Biochemist: The target is a bacterial protein of the nuclear transport factor 2 family. Where is the site?

Structural biologist: It spans a helical surface near the N-terminus and a neighbouring strand and loop near the C-terminus. Structures and outcomes alike are computed, with nothing measured in a lab.

Biochemist: The target sequence is: MVQSNHPHAEAIEAAQQVLDDFMTAFNARDVKAWDATFNFPSVRLASGKMVIIRPGDHKAEMFGRGPLAEWDHSAWARRAVVHAGDDKVHLDTRFTRYRADGSVIGGFDSIYVITCEGGHWGVKIRSSYAP

The starting antibody Fv, numbered sequentially along each chain, is: VH: EVQLVQSGRGLVRPGGSLRLSCAASGFTFSDHAMSWVRQGPGMGLEWVSTILSSNDYTYYVDSVKGRFTISRDNSKDTLFLHMTSLRAEDTAVYYCAKVSGRLLPFNAFDSWGQGTLVTVSS VL: DIVMTQSPSTLSASVGDRVTITCRASQSVDNSLAWYQQKPGKAPKLLMYKTSKLETGVPSRFSGSGSGTEFTLTISSLQTDDFATYYCQKRYLFRYTFGPGTKVEIK

Predicted starting complex, target first:
Amino acid sequence: MVQSNHPHAEAIEAAQQVLDDFMTAFNARDVKAWDATFNFPSVRLASGKMVIIRPGDHKAEMFGRGPLAEWDHSAWARRAVVHAGDDKVHLDTRFTRYRADGSVIGGFDSIYVITCEGGHWGVKIRSSYAP
Amino acid sequence: EVQLVQSGRGLVRPGGSLRLSCAASGFTFSDHAMSWVRQGPGMGLEWVSTILSSNDYTYYVDSVKGRFTISRDNSKDTLFLHMTSLRAEDTAVYYCAKVSGRLLPFNAFDSWGQGTLVTVSS
Amino acid sequence: DIVMTQSPSTLSASVGDRVTITCRASQSVDNSLAWYQQKPGKAPKLLMYKTSKLETGVPSRFSGSGSGTEFTLTISSLQTDDFATYYCQKRYLFRYTFGPGTKVEIK
């Protein structure tokens, strides 16, 4: 959500578009497109682990396994800007995971940090309650 | 004022190679994705390739994968398309295009070059 | 793969007419549809983005609407400058697809 008078409206809009593309690529199981929504190295803190993610670490085989075993698609439920600068935006997010029959697996709160590096906006940090 | 100035026309034989260039000015080139769009004689527009802010993120229409390479030199504000193994169906006017900036980075082509005619003919 | 179509392929109209051009996608697409105008021998010109937002400098007689699989471009009162070919374009991530075009001709 971008407000017209916000001092960093362009950065906020770019960060929101990154999250749109992130969800679209993930739901499509398109690893190459999904990787393009990141700024690597990218950090994920979830399930008691801190993982540094580098190019090539995301594999197509992840879909349908582990926490994604019953997963069919996800949708954003909330994406609120907490802080914004010209090259970094912090967002308070919630997304819902669904099964193929439309039943809910769960809803998960996260903090996403989106950065602009070399003119490229991408996910740099996620602190997530999603397994 | 945004300007995209393209290389002149090219005539090549099938199987040949050609490199197109597009010089950009009037905006911060490194902040924007760039694309090539082509138009065959009497035909509509066809997206060919997109490059994000660096050479690490490139995308191609399936018919040119493995034959065409998009690249950019951000220090010289220049976009390139290196075309190899050219075929008759690659005959077209090739336009370079600026993807709208941070406000609309992935939605539309807000500035276009003048076009470069590439003819692939024996 | 998403197929884009446009109707009509050619449209004959007079100055002052209301003109509507339709773009259809084979699958639902996000709200990132754009419209372009192209005159013979010239590069395309962006008219509209995000389905309904006018590009700077485009006359207010142009408007756009739609969602899902069907989108329209409307010219409320056609002017001599508006005889051209019009293309819709959608984005899927970092890939783009154009419609086949609609030629608007003088009647």

What does the first trial, heavy-chain Y59F/L103F, do?

Structural biologist: Predicted affinity is much higher, and both substitutions are kept. In CDR-H2, Y59 only grazes the target, whereas F59 rests against target K32, A33 and A36. In CDR-H3, F103 trades leucine's faint contact with target E13 for packing on C116, G119 and W121, plus a main-chain hydrogen bond to W121. Both plausibly bury more nonpolar surface, though their shares cannot be separated.

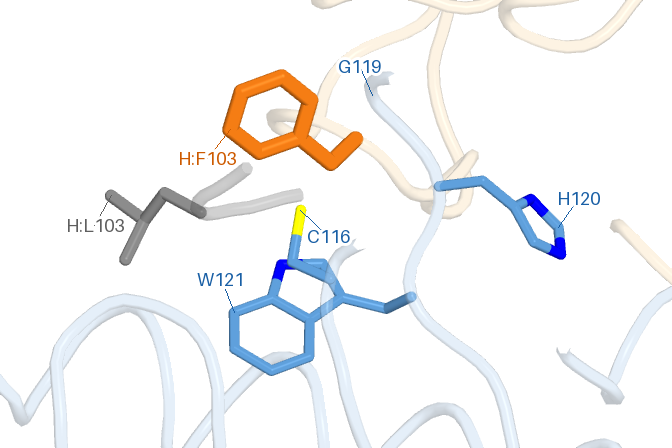
Heavy-chain L103F beside target C116, G119 and W121, with the old side chain gray, the new one orange and target residues blue. These views use one predicted model apiece and draw its polar contacts as dashes; the text follows the consensus of the predictions, so the two can differ.

Biochemist: And heavy-chain R102L/F106H?

Structural biologist: The modelled interaction gets stronger, so both carry forward. L102 gives up arginine's salt bridge to target E10 but packs against E10 and W121. H106 replaces phenylalanine's packing on target E13 and Q17 with a hydrogen bond to E13; a polar ring may suit that acidic neighbour.

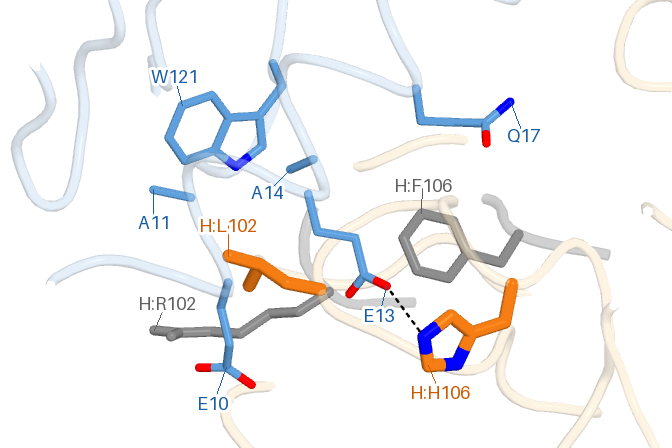
Heavy-chain R102L/F106H near target E10, E13 and W121.

Biochemist: What about heavy-chain F59Y/F103I?

Structural biologist: The modelled interface deteriorates sharply, and the best design so far stands. Y59 holds target K32 but loses A36, while I103 keeps W121 and exchanges H120 for A14. The hydroxyl may be unwelcome beside alanine, or branched isoleucine may fit poorly.

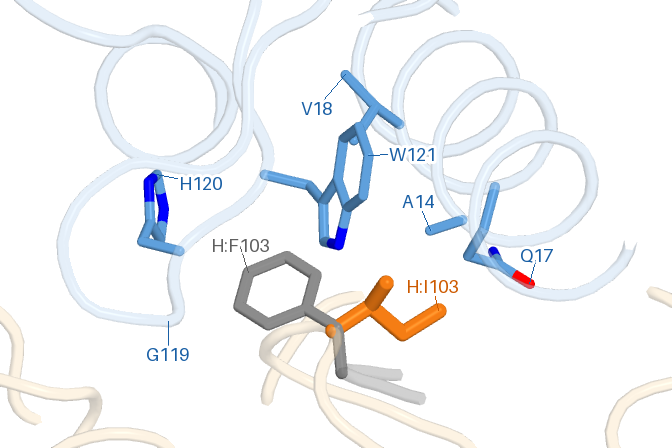
Heavy-chain F103I near target A14, H120 and W121.

Biochemist: Heavy-chain L102N with light-chain F94Y?

Structural biologist: That is predicted to be very harmful and is dropped. N102 hydrogen-bonds to target E10 but abandons W121. In CDR-L3, Y94 hydrogen-bonds to target D21 but loses phenylalanine's packing on D21 and T37. The new bonds apparently fail to repay the lost packing.

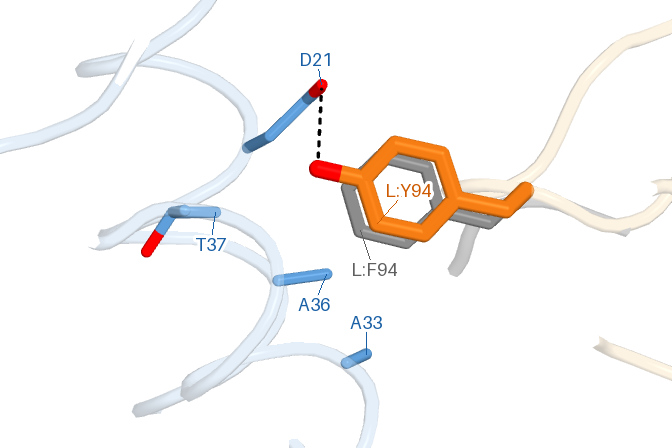
Light-chain F94Y among target D21, A33, A36 and T37.

Biochemist: How does heavy-chain L52F/L104Y fare?

Structural biologist: Predicted affinity is higher, and this becomes the best design so far. F52 adds target A36 to leucine's contact with H120. L104 merely brushes the target, but Y104 lies against Q17, V18, D21, H120 and W121 and hydrogen-bonds to D21. The larger rings seem to bridge the helical surface and the strand.

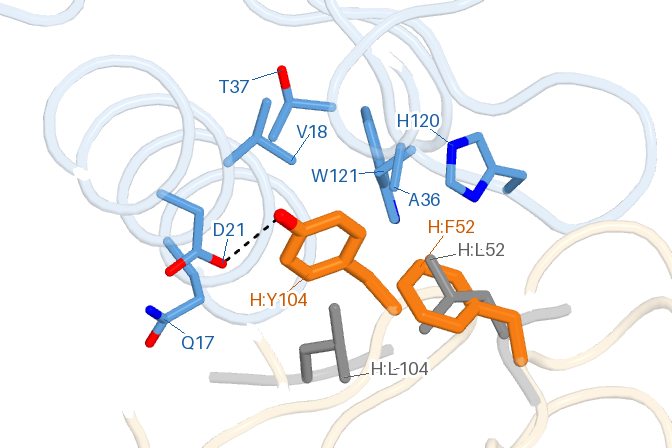
Heavy-chain L52F/L104Y with target Q17, D21, A36, H120 and W121.

Biochemist: Then heavy-chain F103M/Y104F?

Structural biologist: The modelled interaction gets weaker, so neither stays. M103 packs on target H120 instead of C116 and G119, losing the main-chain bond to W121. F104 cannot hydrogen-bond to target D21 and only skims Q17. Heavy-chain H106 also loses its packing, suggesting the whole loop sits less snugly.

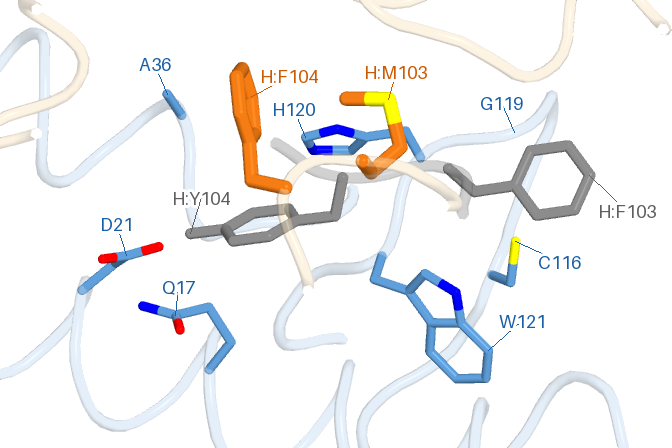
Heavy-chain F103M/Y104F near target Q17, D21, C116 and W121.

Biochemist: What happens with heavy-chain L102R/F103L?

Structural biologist: It is predicted to be neutral and is not adopted. R102 turns a marginal contact into a salt bridge with target E10, and L103 preserves the C116 and G119 packing and the W121 bond. Both are the starting residues, so in this setting their earlier replacements appear dispensable as a pair.

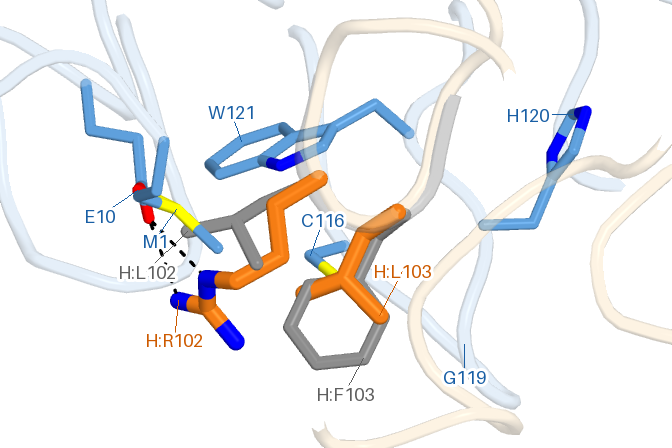
Heavy-chain L102R/F103L beside target E10, C116, G119 and W121.

Biochemist: And heavy-chain S53Q/Y57R?

Structural biologist: Predicted affinity barely moves, and the design stays as it is. Q53 hydrogen-bonds to the backbone of target G119, which serine hardly reaches. R57 retains tyrosine's packing on target A36 and H120, adding hydrogen bonds to H120 and the F38 backbone. Such bonds may simply replace bonds to water.

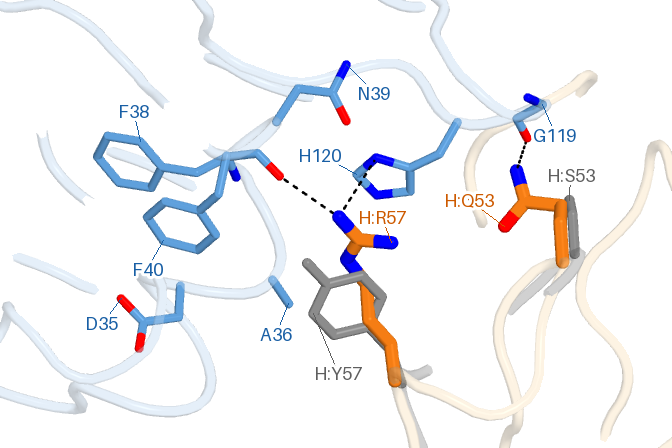
Heavy-chain S53Q/Y57R near target A36, F38, G119 and H120.

Biochemist: Heavy-chain S53L with light-chain L93Q?

Structural biologist: The pair is predicted to be highly deleterious and is discarded. No reliable pose emerges, so the new contacts are unknown. S53 contributes little contact, but L93 nestles among target T24, A25, A28 and A33, a largely nonpolar patch that glutamine probably suits poorly.

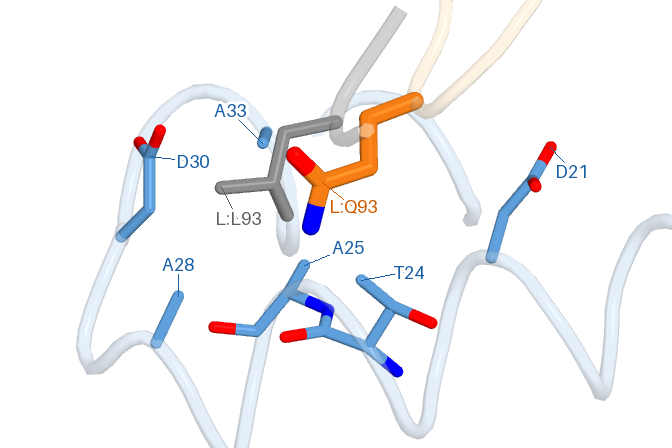
Light-chain L93Q with target T24, A25, A28 and A33.

Biochemist: What about light-chain R91D/F94Y?

Structural biologist: Predicted affinity is far lower, with no trustworthy pose, and both are rejected. R91 forms a salt bridge with target D21, which aspartate would be expected to repel. F94Y also features in an earlier large drop, but never alone, so the blame stays uncertain.

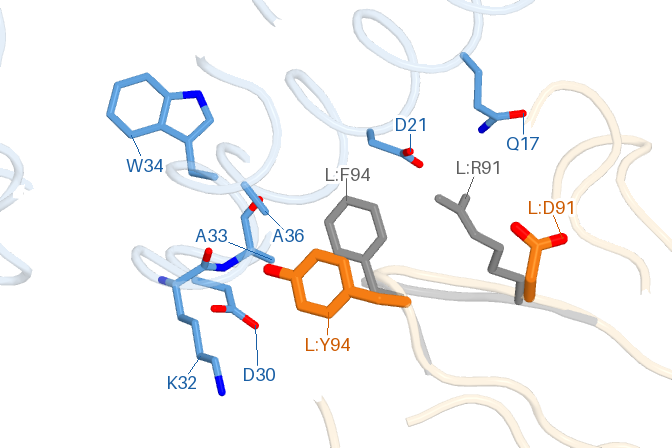
Light-chain R91D/F94Y, laid onto the earlier pose, near target D21, A33 and A36.

Biochemist: How about heavy-chain Y104V/H106Y?

Structural biologist: This is predicted to be harmless, though it is not taken up. V104 loses the hydrogen bond to target D21 yet packs on A14, Q17 and W121. Y106 keeps histidine's packing on target E13, A14 and Q17 and bonds to the A14 backbone, perhaps compensating. So tyrosine at heavy-chain 104 is not indispensable.

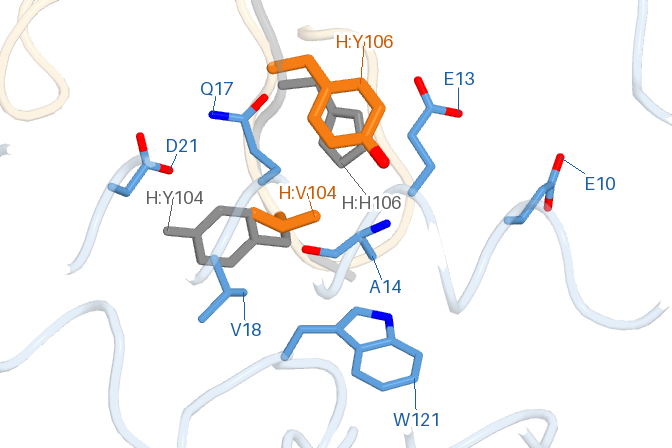
Heavy-chain Y104V/H106Y among target E13, A14, Q17, D21 and W121.

Biochemist: Heavy-chain T58S with light-chain Y92L?

Structural biologist: The modelled interaction holds steady, and the best design so far remains. S58 keeps threonine's hydrogen bond to target K32, which uses the binder's backbone. L92 only grazes target T24, where tyrosine packs, hinting that this contact is worth little.

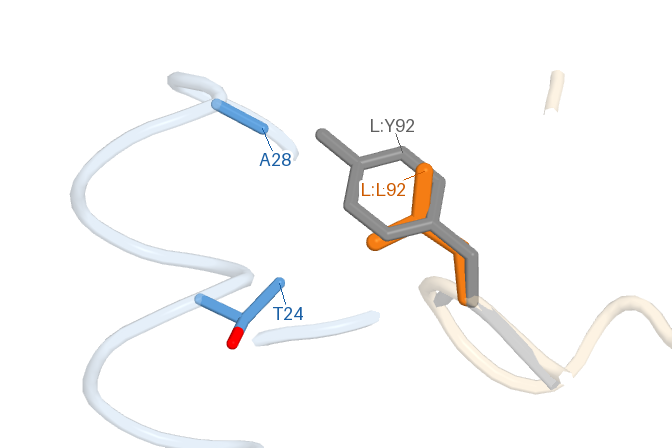
Light-chain Y92L beside target T24 and A28.

Biochemist: And heavy-chain F59I with light-chain L93R?

Structural biologist: The modelled interface deteriorates badly, and neither is kept. Without a dependable pose, I can only infer why. The original F59 and L93 cover adjoining patches that share target A33; isoleucine removes the flat ring from one, and arginine brings a bulky charge to the other.

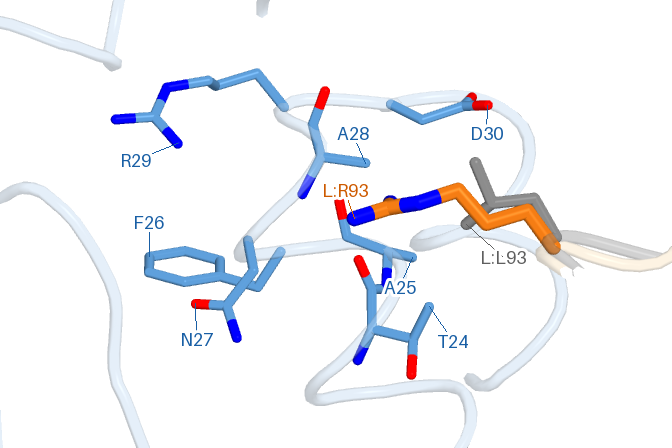
Light-chain L93R, laid onto the earlier pose, near target T24, A25 and A28.

Biochemist: What of heavy-chain V99T with light-chain Y92H?

Structural biologist: The effect is predicted to be neutral, so nothing carries forward. Heavy-chain 99 has no stable target contact with either side chain. H92 loosens the packing on target T24, again without evident cost.

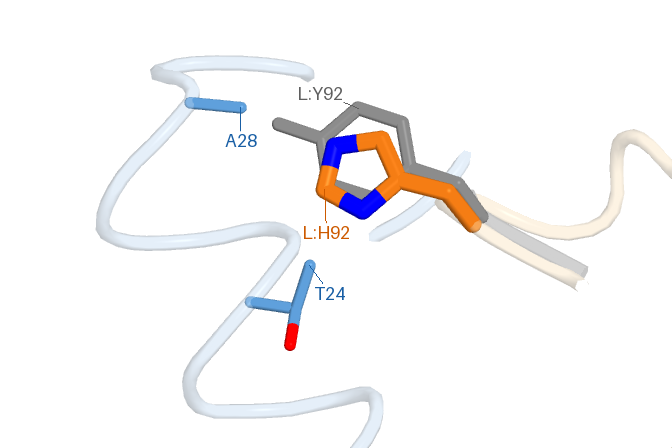
Light-chain Y92H beside target T24 and A28.

Biochemist: Heavy-chain F103W/N107G?

Structural biologist: Predicted affinity is about the same, and the pair is set aside. W103 keeps phenylalanine's contacts and adds packing on target W121, while G107 loses asparagine's hydrogen bond to target Q17. The effects may cancel, or both may be small.

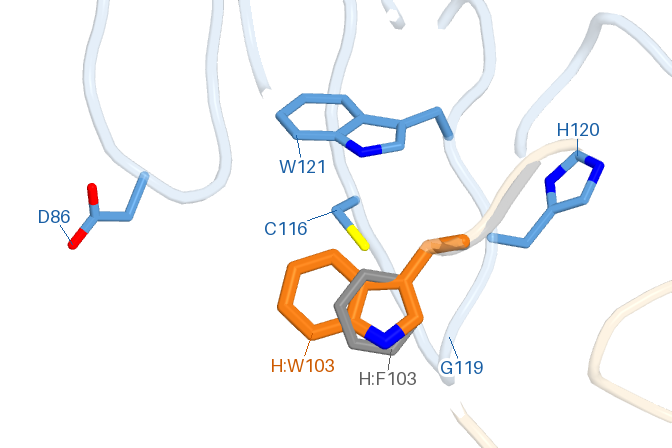
Heavy-chain F103W against target C116, G119 and W121.

Biochemist: Heavy-chain Y104K with light-chain F94R?

Structural biologist: The modelled interaction gets much weaker, no convincing pose forms, and both are dropped. The original rings both pack against target D21, with Y104 also covering V18 and W121, and F94 covering A33 and A36. Positive charges could complement D21, but probably cannot replace that packing.

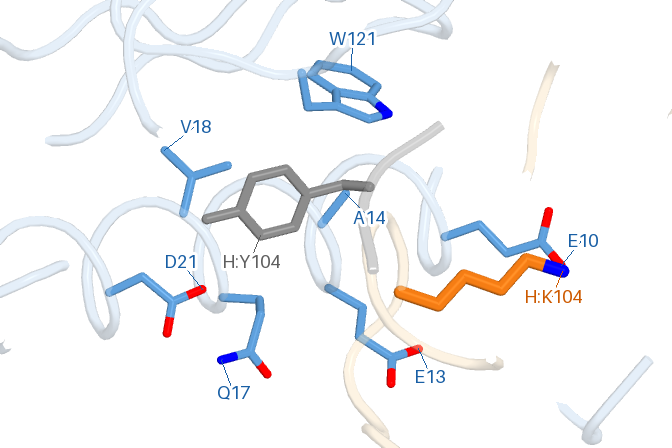
Heavy-chain Y104K, laid onto the earlier pose, near target Q17, V18, D21 and W121.

Biochemist: And heavy-chain Y104S with light-chain K50H?

Structural biologist: That is predicted to be harmful and is not retained. S104 has none of tyrosine's steady contacts, and H50, in CDR-L2, loses lysine's salt bridge to target E13 and only brushes Q17. The pose shifts, taking heavy-chain F103 away from target C116, G119 and W121. Either loss could have unseated it.

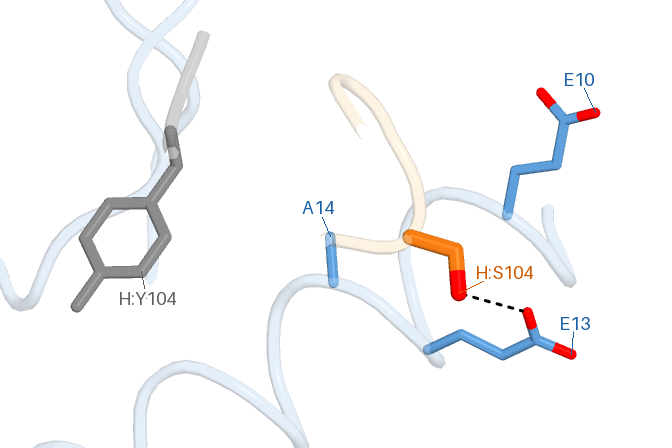
Heavy-chain Y104S with target E10, E13 and A14.

Biochemist: Which design is best overall?

Structural biologist: The one from the fifth trial, carrying heavy-chain L52F/Y59F/R102L/L103F/L104Y/F106H. Its predicted affinity is far higher than the starting design's, and its modelled interface is confident.

Its sequence is: VH: EVQLVQSGRGLVRPGGSLRLSCAASGFTFSDHAMSWVRQGPGMGLEWVSTIFSSNDYTFYVDSVKGRFTISRDNSKDTLFLHMTSLRAEDTAVYYCAKVSGLFYPHNAFDSWGQGTLVTVSS VL: DIVMTQSPSTLSASVGDRVTITCRASQSVDNSLAWYQQKPGKAPKLLMYKTSKLETGVPSRFSGSGSGTEFTLTISSLQTDDFATYYCQKRYLFRYTFGPGTKVEIK

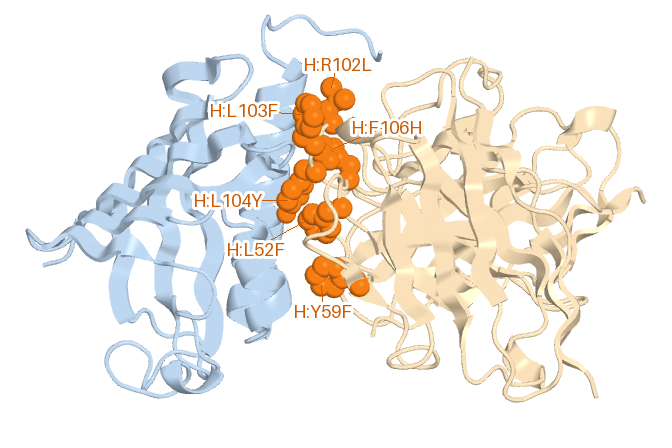
The final complex, with the target pale blue, the binder pale orange and side chains that differ from the start as orange spheres.

Biochemist: So what does this target want from a binder?

Structural biologist: Judging from paired substitutions, the predictions favor nonpolar cover over the target's alanine-rich patch: phenylalanine at heavy-chain 59 and light-chain 94, leucine at light-chain 93, and a ring at heavy-chain 52 reaching toward target H120.

Against target C116, G119 and W121, heavy-chain 103 accepts phenylalanine, leucine or tryptophan, each preserving the main-chain bond. Heavy-chain 104 favors tyrosine, which both packs and bonds to target D21, although valine works alongside tyrosine at 106. A polar ring at heavy-chain 106 suits the surface around target E13. Positive charges at light-chain 50 and 91, facing target E13 and D21, look worth keeping, while light-chain 92 is tolerant.

The predictions argue against polar or charged replacements at light-chain 93 and 94, against serine or lysine at heavy-chain 104, against an acid facing target D21, and against giving up good packing merely to gain a hydrogen bond.